Interviewer: The target is a DUF177 domain-containing protein from Campylobacter.

Target sequence: MKIAFAKVANKNIDFELKDKNLNFSGILKRLDPKLVECLGKMKGEISYICDRCGCEMTLPVDQDVKLILSEGIYVDKENELSDTMEFFDGDIDLNEVFKSELEAFKSDYFYCENCRNL

Starting minibinder sequence: GPPWEVLLREPNRDGEQIIEVERSLVYPEYKVWFRDPKGVPHLYFYDLNEGRVHDENGNLVPQLIARIVLRKLRRAQ

The two are predicted to dock like this:
Amino acid sequence: MKIAFAKVANKNIDFELKDKNLNFSGILKRLDPKLVECLGKMKGEISYICDRCGCEMTLPVDQDVKLILSEGIYVDKENELSDTMEFFDGDIDLNEVFKSELEAFKSDYFYCENCRNL
Amino acid sequence: GPPWEVLLREPNRDGEQIIEVERSLVYPEYKVWFRDPKGVPHLYFYDLNEGRVHDENGNLVPQLIARIVLRKLRRAQ
Repeated sequence: MKIAFAKVANKNIDFELKDKNLNFSGILKRLDPKLVECLGKMKGEISYICDRCGCEMTLPVDQDVKLILSEGIYVDKENELSDTMEFFDGDIDLNEVFKSELEAFKSDYFYCENCRNL
Repeated sequence: GPPWEVLLREPNRDGEQIIEVERSLVYPEYKVWFRDPKGVPHLYFYDLNEGRVHDENGNLVPQLIARIVLRKLRRAQ
């Protein structure tokens, strides 16, 4: 799903993407001529492998998403550790945003029931 | 070397260090070390003036890596 940066104007744009049992939904809000804010939630379940023992498990996912989408190179105006994605073809690729959110979430350690809290 | 303030230090259940976030007391930067789930250590720096993540050689990192580093920095706040 691609949405042109130019289409995010005075009204927020709602979006919803689904991949199996995982949902990514929210709004796109214009911040300035080059920046769109993505405010959303990634929620559901994914199949996963325990990071300690390697057993198969179901990993619950419930993540708030706050992301600045930049048309071109992002110039930080506020030193706030802003999370950003840059796009250079004039379109926001929400599938790429969704994939990136999931991969970033998976960079943490998650454990099965037997390994949890040990 | 410059003095650093440790903001976050976490071992896993086996006592192995998996994340360490430090703030430079001299320069506007963070040092972010972490071990990925495959056990490989990674070291990155976040420059507060640029808002960019660099590797230990000063090279800019791919966008996904920058987002992973920022995720770990946000945990240290």

Designer: All structures and binding effects here are computed predictions, which would take experiments to confirm.

Interviewer: Does binding rise after the binder mutations R13P and R67K?

Designer: Yes, it is predicted to rise, and this mutant becomes the template for further mutations. Binder loop position 13 trades a hydrogen bond to the target's Leu118 backbone for packing against its Tyr111. In the binder's helix, Lys67 keeps arginine's salt bridges to target Asp83 and Glu101, while its packing shifts from target Leu67 toward Ala104. Either mutation could be responsible.

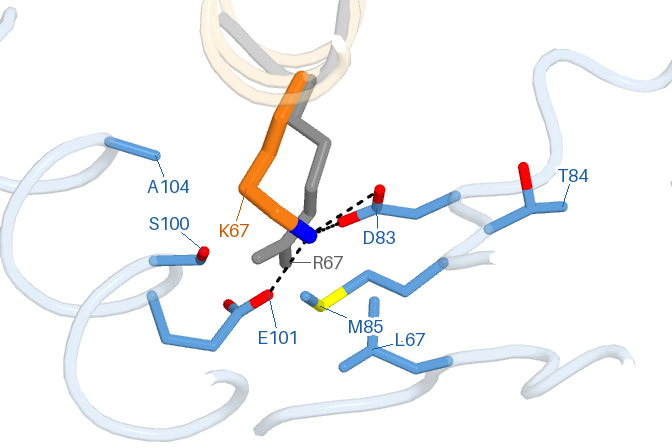
R67K near target Asp83, Met85 and Glu101, with the old side chain gray, the new one orange and target residues blue. Only one of the repeated predictions is pictured each time, with dashes for its possible hydrogen bonds; the description keeps to bonds found in a majority of the models.

Interviewer: Would D14W, P37L, E50T and R71N make the binder better?

Designer: Probably not; it looks far worse in the predictions. The binder's helical Arg71 hydrogen-bonds to target Gln63 and the Ala104 backbone and pairs with Asp108, whereas the shorter asparagine only grazes Ala104 and Phe105. Binder Trp14 replaces a salt bridge to target Arg52 with packing, and loop positions 37 and 50 remain marginal. Losing those charge pairs plausibly hurts.

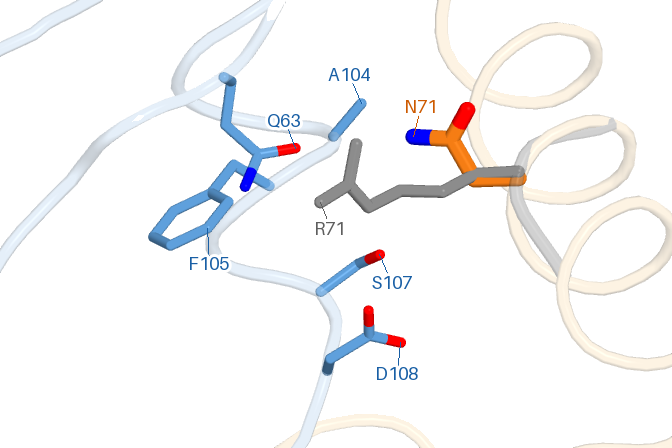
R71N beside target Gln63, Ala104, Phe105 and Asp108.

Interviewer: Characterise the binding outcome of R71T with R75A.

Designer: Predicted binding is impaired. Both helix arginines form salt bridges with target Asp108, and neither small, neutral replacement holds any contact. This suggests the patch wants reach and positive charge.

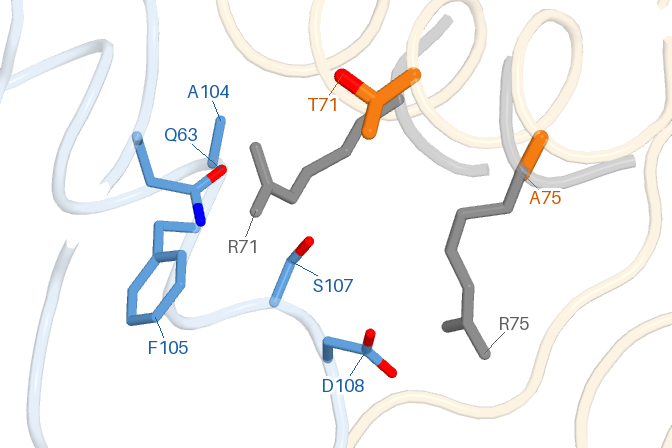
R71T and R75A near target Ala104, Phe105 and Asp108.

Interviewer: Suppose I introduce N49L, Q63R, K67E and L70Y. What happens to binding?

Designer: Computed binding decreases sharply. Binder Glu67 puts a negative charge beside target Asp83 and Glu101, where lysine makes salt bridges, so repulsion is the likeliest cause. Binder Arg63 moves a hydrogen bond from the target's Glu86 backbone to that of Thr84. Binder Tyr70 spreads across target Leu81, Ser82 and Asp83 without rescuing the mutant, and binder Leu49 stays peripheral.

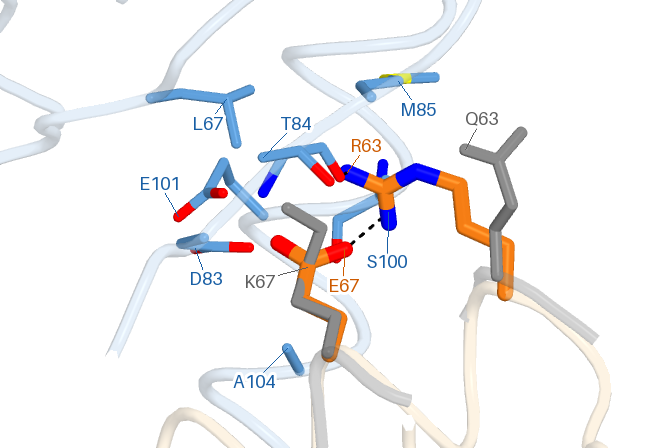
K67E and Q63R among target Asp83, Thr84, Met85 and Glu101.

Interviewer: Determine whether binding rises after D14N and Q63G.

Designer: No, it is predicted to fall. Binder Asn14 reduces the salt bridge with target Arg52 to a hydrogen bond. Binder Gly63 gives up glutamine's packing and hydrogen bond at target Glu86, and glycine may also loosen the helix.

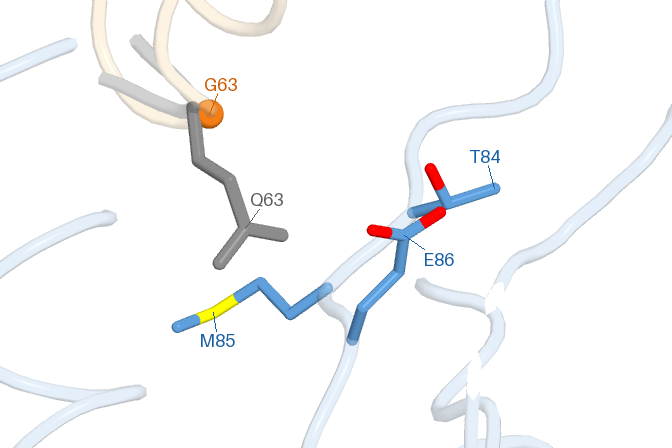
Q63G next to target Thr84, Met85 and Glu86.

Interviewer: Would P13T, N49D and L64Y improve the binder?

Designer: Probably not; modelled binding looks worse. Binder Thr13 gains a hydrogen bond to target Arg52 but leaves Tyr111. On the binder's helix, Tyr64 loses leucine's contact with target Glu103, while binder Asp49 merely brushes target Lys77. The lost packing may outweigh the new bond.

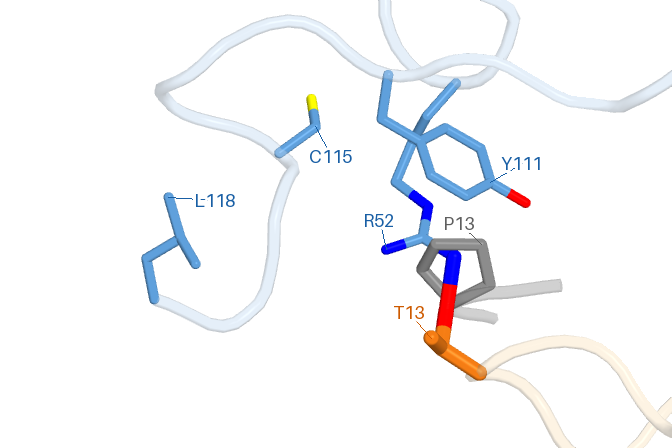
P13T near target Arg52 and Tyr111.

Interviewer: How would you characterise R35Q, E50D, L64Q and R74A?

Designer: Expect impaired binding. Binder Ala74 removes a salt bridge from the helix to target Asp83, and binder Gln64 exchanges packing on target Glu103 for hydrogen bonds to Ser100. Either could be costly. Binder Asp50 loses a faint contact with target Asp76, while strand position 35 still bonds to target Tyr109 through its own backbone.

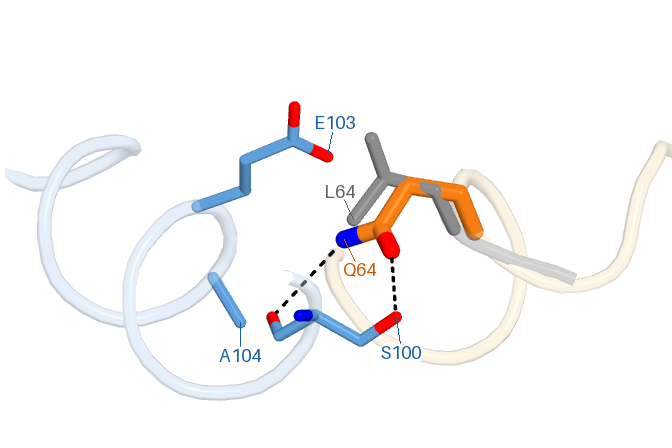
L64Q beside target Ser100, Glu103 and Ala104.

Interviewer: What happens if I introduce P37M and L48F?

Designer: Predicted binding stays about level, so the template is unchanged. Binder Met37, like proline, only skims the surface around target Asp51. Binder loop position 48 loses its backbone hydrogen bond to target Asn79, with no evident net cost.

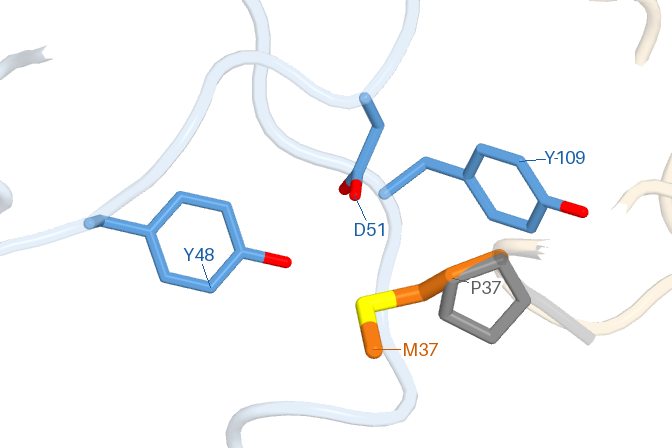
P37M near target Tyr48, Asp51 and Tyr109.

Interviewer: Does binding rise after R35L and Y46R?

Designer: Yes, computed binding rises, and both mutations join the template. On a binder strand, Arg46 keeps tyrosine's packing against target Leu81 and adds a salt bridge to Asp76 and a hydrogen bond to the Glu80 backbone. Its long stem and charged tip seem suited to this mixed surface. Binder Leu35 retains the backbone bond to target Tyr109, though its contribution cannot be separated. The gain comes despite binder Arg74 and Arg75 losing their salt bridges.

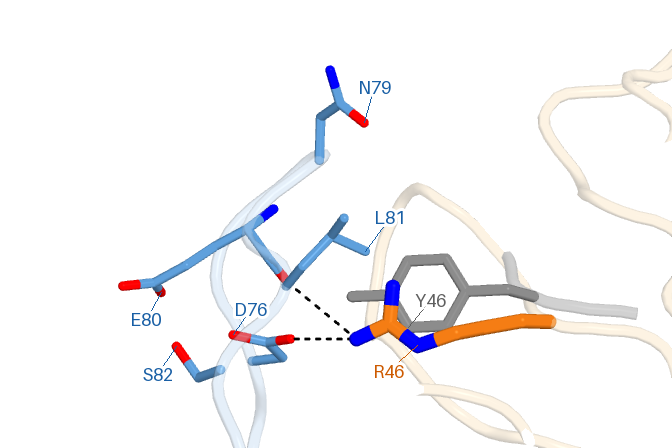
Y46R beside target Asp76, Glu80 and Leu81.

Interviewer: Would P37V and K67R make a better binder?

Designer: Probably not; predicted binding looks about unchanged, and the template stands. Binder Val37 rests against target Asp51 as proline does, and binder Arg67 preserves the salt bridges to target Asp83 and Glu101. Either positive residue appears acceptable there, although binder Lys72 loses its pairing with target Asp108.

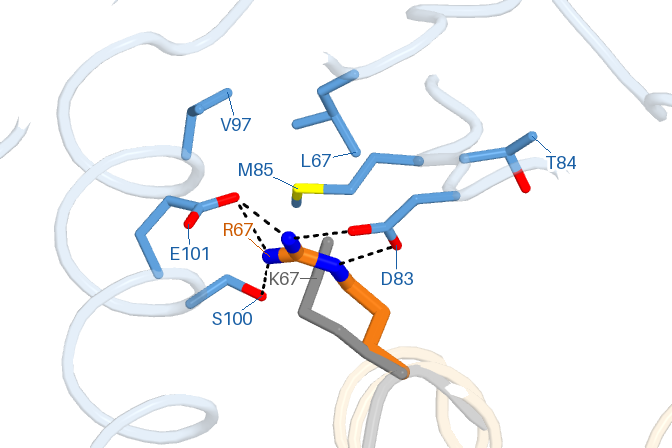
K67R among target Leu67, Asp83, Ser100 and Glu101.

Interviewer: Characterise the outcome of I18T, L35R, Q63S and R71K.

Designer: Modelled binding is severely impaired. Binder Lys71 keeps the salt bridge to target Asp108 but loses the hydrogen bonds to target Gln63 and Ala104, suggesting that charge alone cannot replace arginine's branched tip. Binder Ser63 no longer reaches the target's Glu86 backbone. At target Tyr109, binder Thr18 still packs from its strand, while the backbone bond passes from binder position 35 to 36. The damage may be shared.

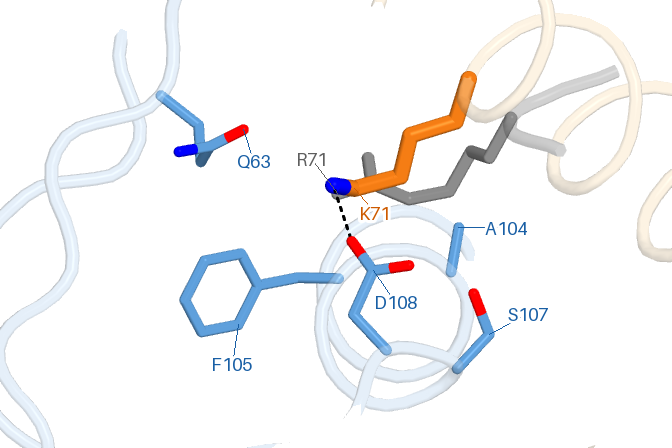
R71K beside target Gln63, Ala104 and Asp108.

Interviewer: Say I introduce Q17I, V26L, P37V and K67R. What happens?

Designer: Predicted binding increases, and all four enter the template. Binder Val37 still lies against target Asp51, and binder Arg67 still pairs with target Asp83 and Glu101. Those two mutations are neutral as a pair, which points to Q17I, V26L or their combination with the rest. Neither loop position holds a target contact before or after, so the contacts don't explain the gain.

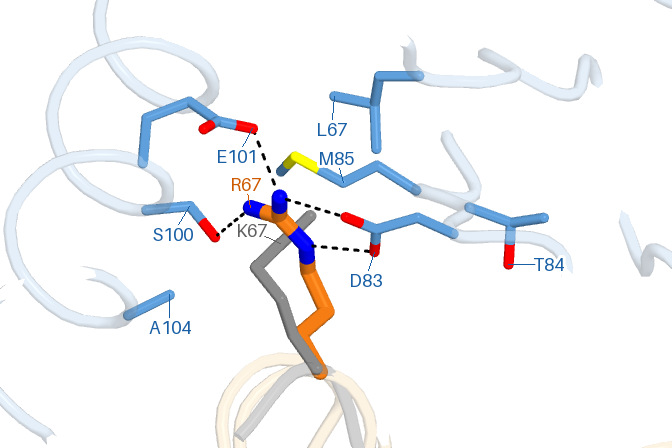
K67R near target Asp83, Ser100 and Glu101.

Interviewer: Determine whether binding rises after R46H and K72N.

Designer: No, it is expected to fall steeply. Binder His46 loses the bonds to target Asp76 and Glu80 and scarcely reaches Leu81. In the binder's helix, Asn72 drops lysine's hydrogen bond to the target's Ser107 backbone. Both replacements are shorter and largely uncharged, which probably suits this acidic surface poorly.

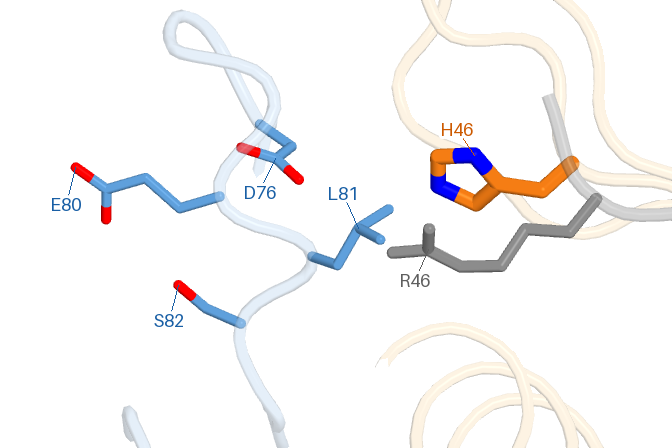
R46H beside target Asp76, Glu80 and Leu81.

Interviewer: Would Q63E, L70V and R74I help?

Designer: Probably not; the prediction looks worse. Binder Glu63 keeps glutamine's contacts but brings a like charge near target Glu86. Binder Val70 retreats from leucine's packing on target Leu81 and Asp83, and binder Ile74 loses a hydrogen bond to the target's Leu81 backbone. Repulsion and reduced reach could both contribute.

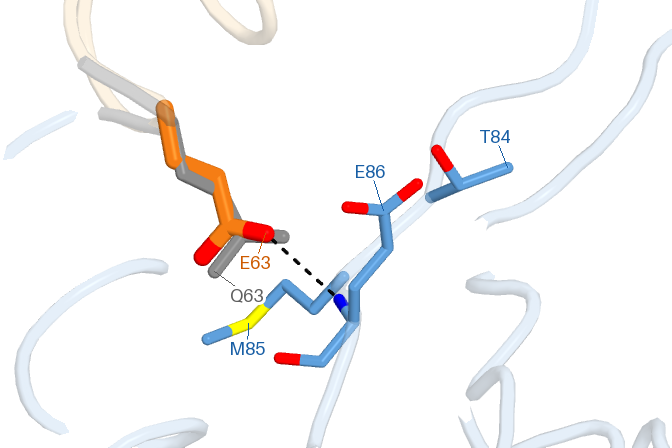
Q63E next to target Met85 and Glu86.

Interviewer: What is the binding outcome of P13E, E16I, I17E and K72I?

Designer: Greatly impaired binding is predicted. In the template, binder Pro13 nestles against target Arg52, Tyr111 and Leu118, binder Lys72 bonds to target Ser107, and binder loop positions 16 and 17 make no lasting contact. The mutant cannot be placed reliably on the target, so its contacts offer no explanation.

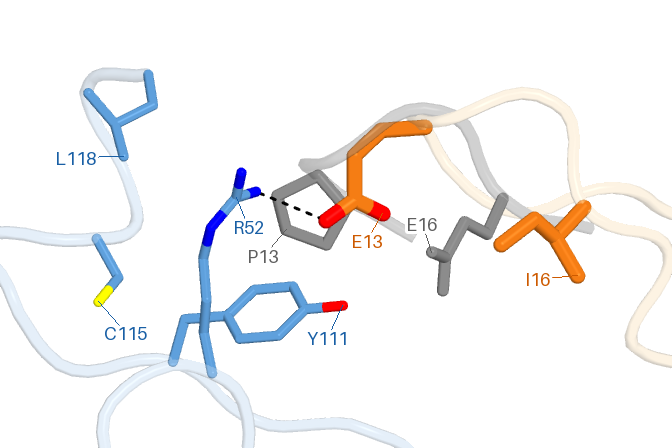
P13E and E16I with target Arg52, Tyr111 and Leu118.

Interviewer: Suppose I introduce P2S, L35R and V37H. What happens to binding?

Designer: Computed binding increases, and the template takes all three. Where valine simply packs against target Asp51, binder His37 hydrogen-bonds to it and to the target's Lys106 backbone, and rests on Ser107. Histidine can both donate and accept hydrogen bonds, making it the likeliest contributor, though it is not tested alone. Binder Arg35 keeps the backbone bond to target Tyr109, and binder position 2 remains out of contact.

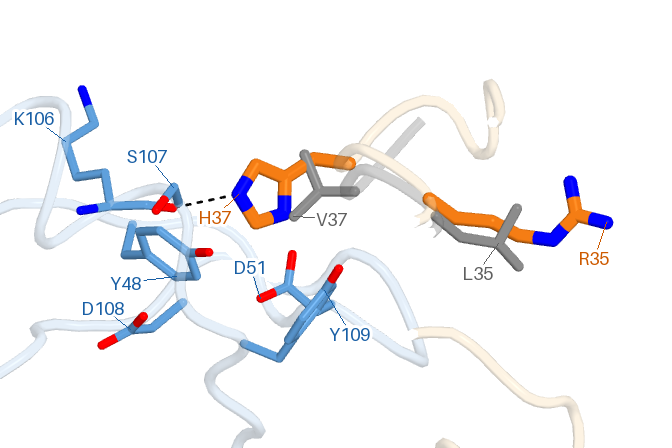
V37H and L35R near target Asp51, Lys106, Ser107 and Tyr109.

Interviewer: Which design is best overall?

Designer: That latest mutant, which is predicted to bind far better than the start and has a confidently modelled interface. It carries P2S, R13P, Q17I, V26L, P37H and Y46R, with positions 35 and 67 back at arginine.

Final sequence: GSPWEVLLREPNPDGEIIIEVERSLLYPEYKVWFRDHKGVPHLYFRDLNEGRVHDENGNLVPQLIARIVLRKLRRAQ

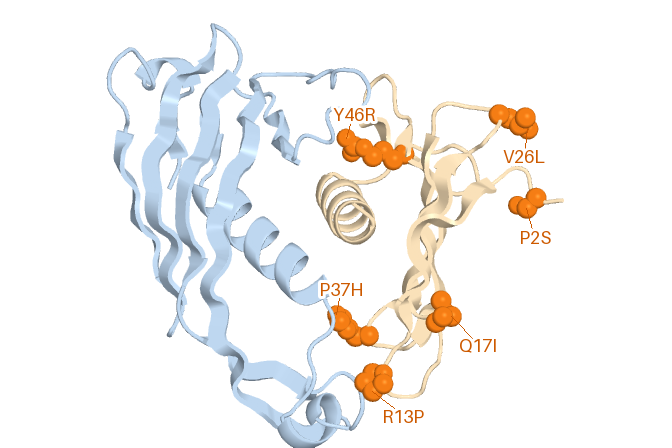
The final complex, with the target pale blue, the binder pale orange and side chains that differ from the start as orange spheres.

Interviewer: What does this target want from a binder?

Designer: The predictions favor long, positive side chains facing its acidic residues: binder Arg46 at target Asp76, arginine or lysine at binder position 67 against target Asp83 and Glu101, and binder Arg71 at target Asp108. They also favor binder Gln63, Lys72 and Arg74 for hydrogen bonds to the target's backbone, and binder Leu64 and Leu70 for packing. In the binder's loops, Pro13 suits target Tyr111, Asp14 complements target Arg52, and His37 links target Asp51 and Lys106.

They disfavor acids at binder positions 63 and 67, and shorter side chains at 46, 63 and 71. Because the mutations come in groups, each of these preferences remains an inference.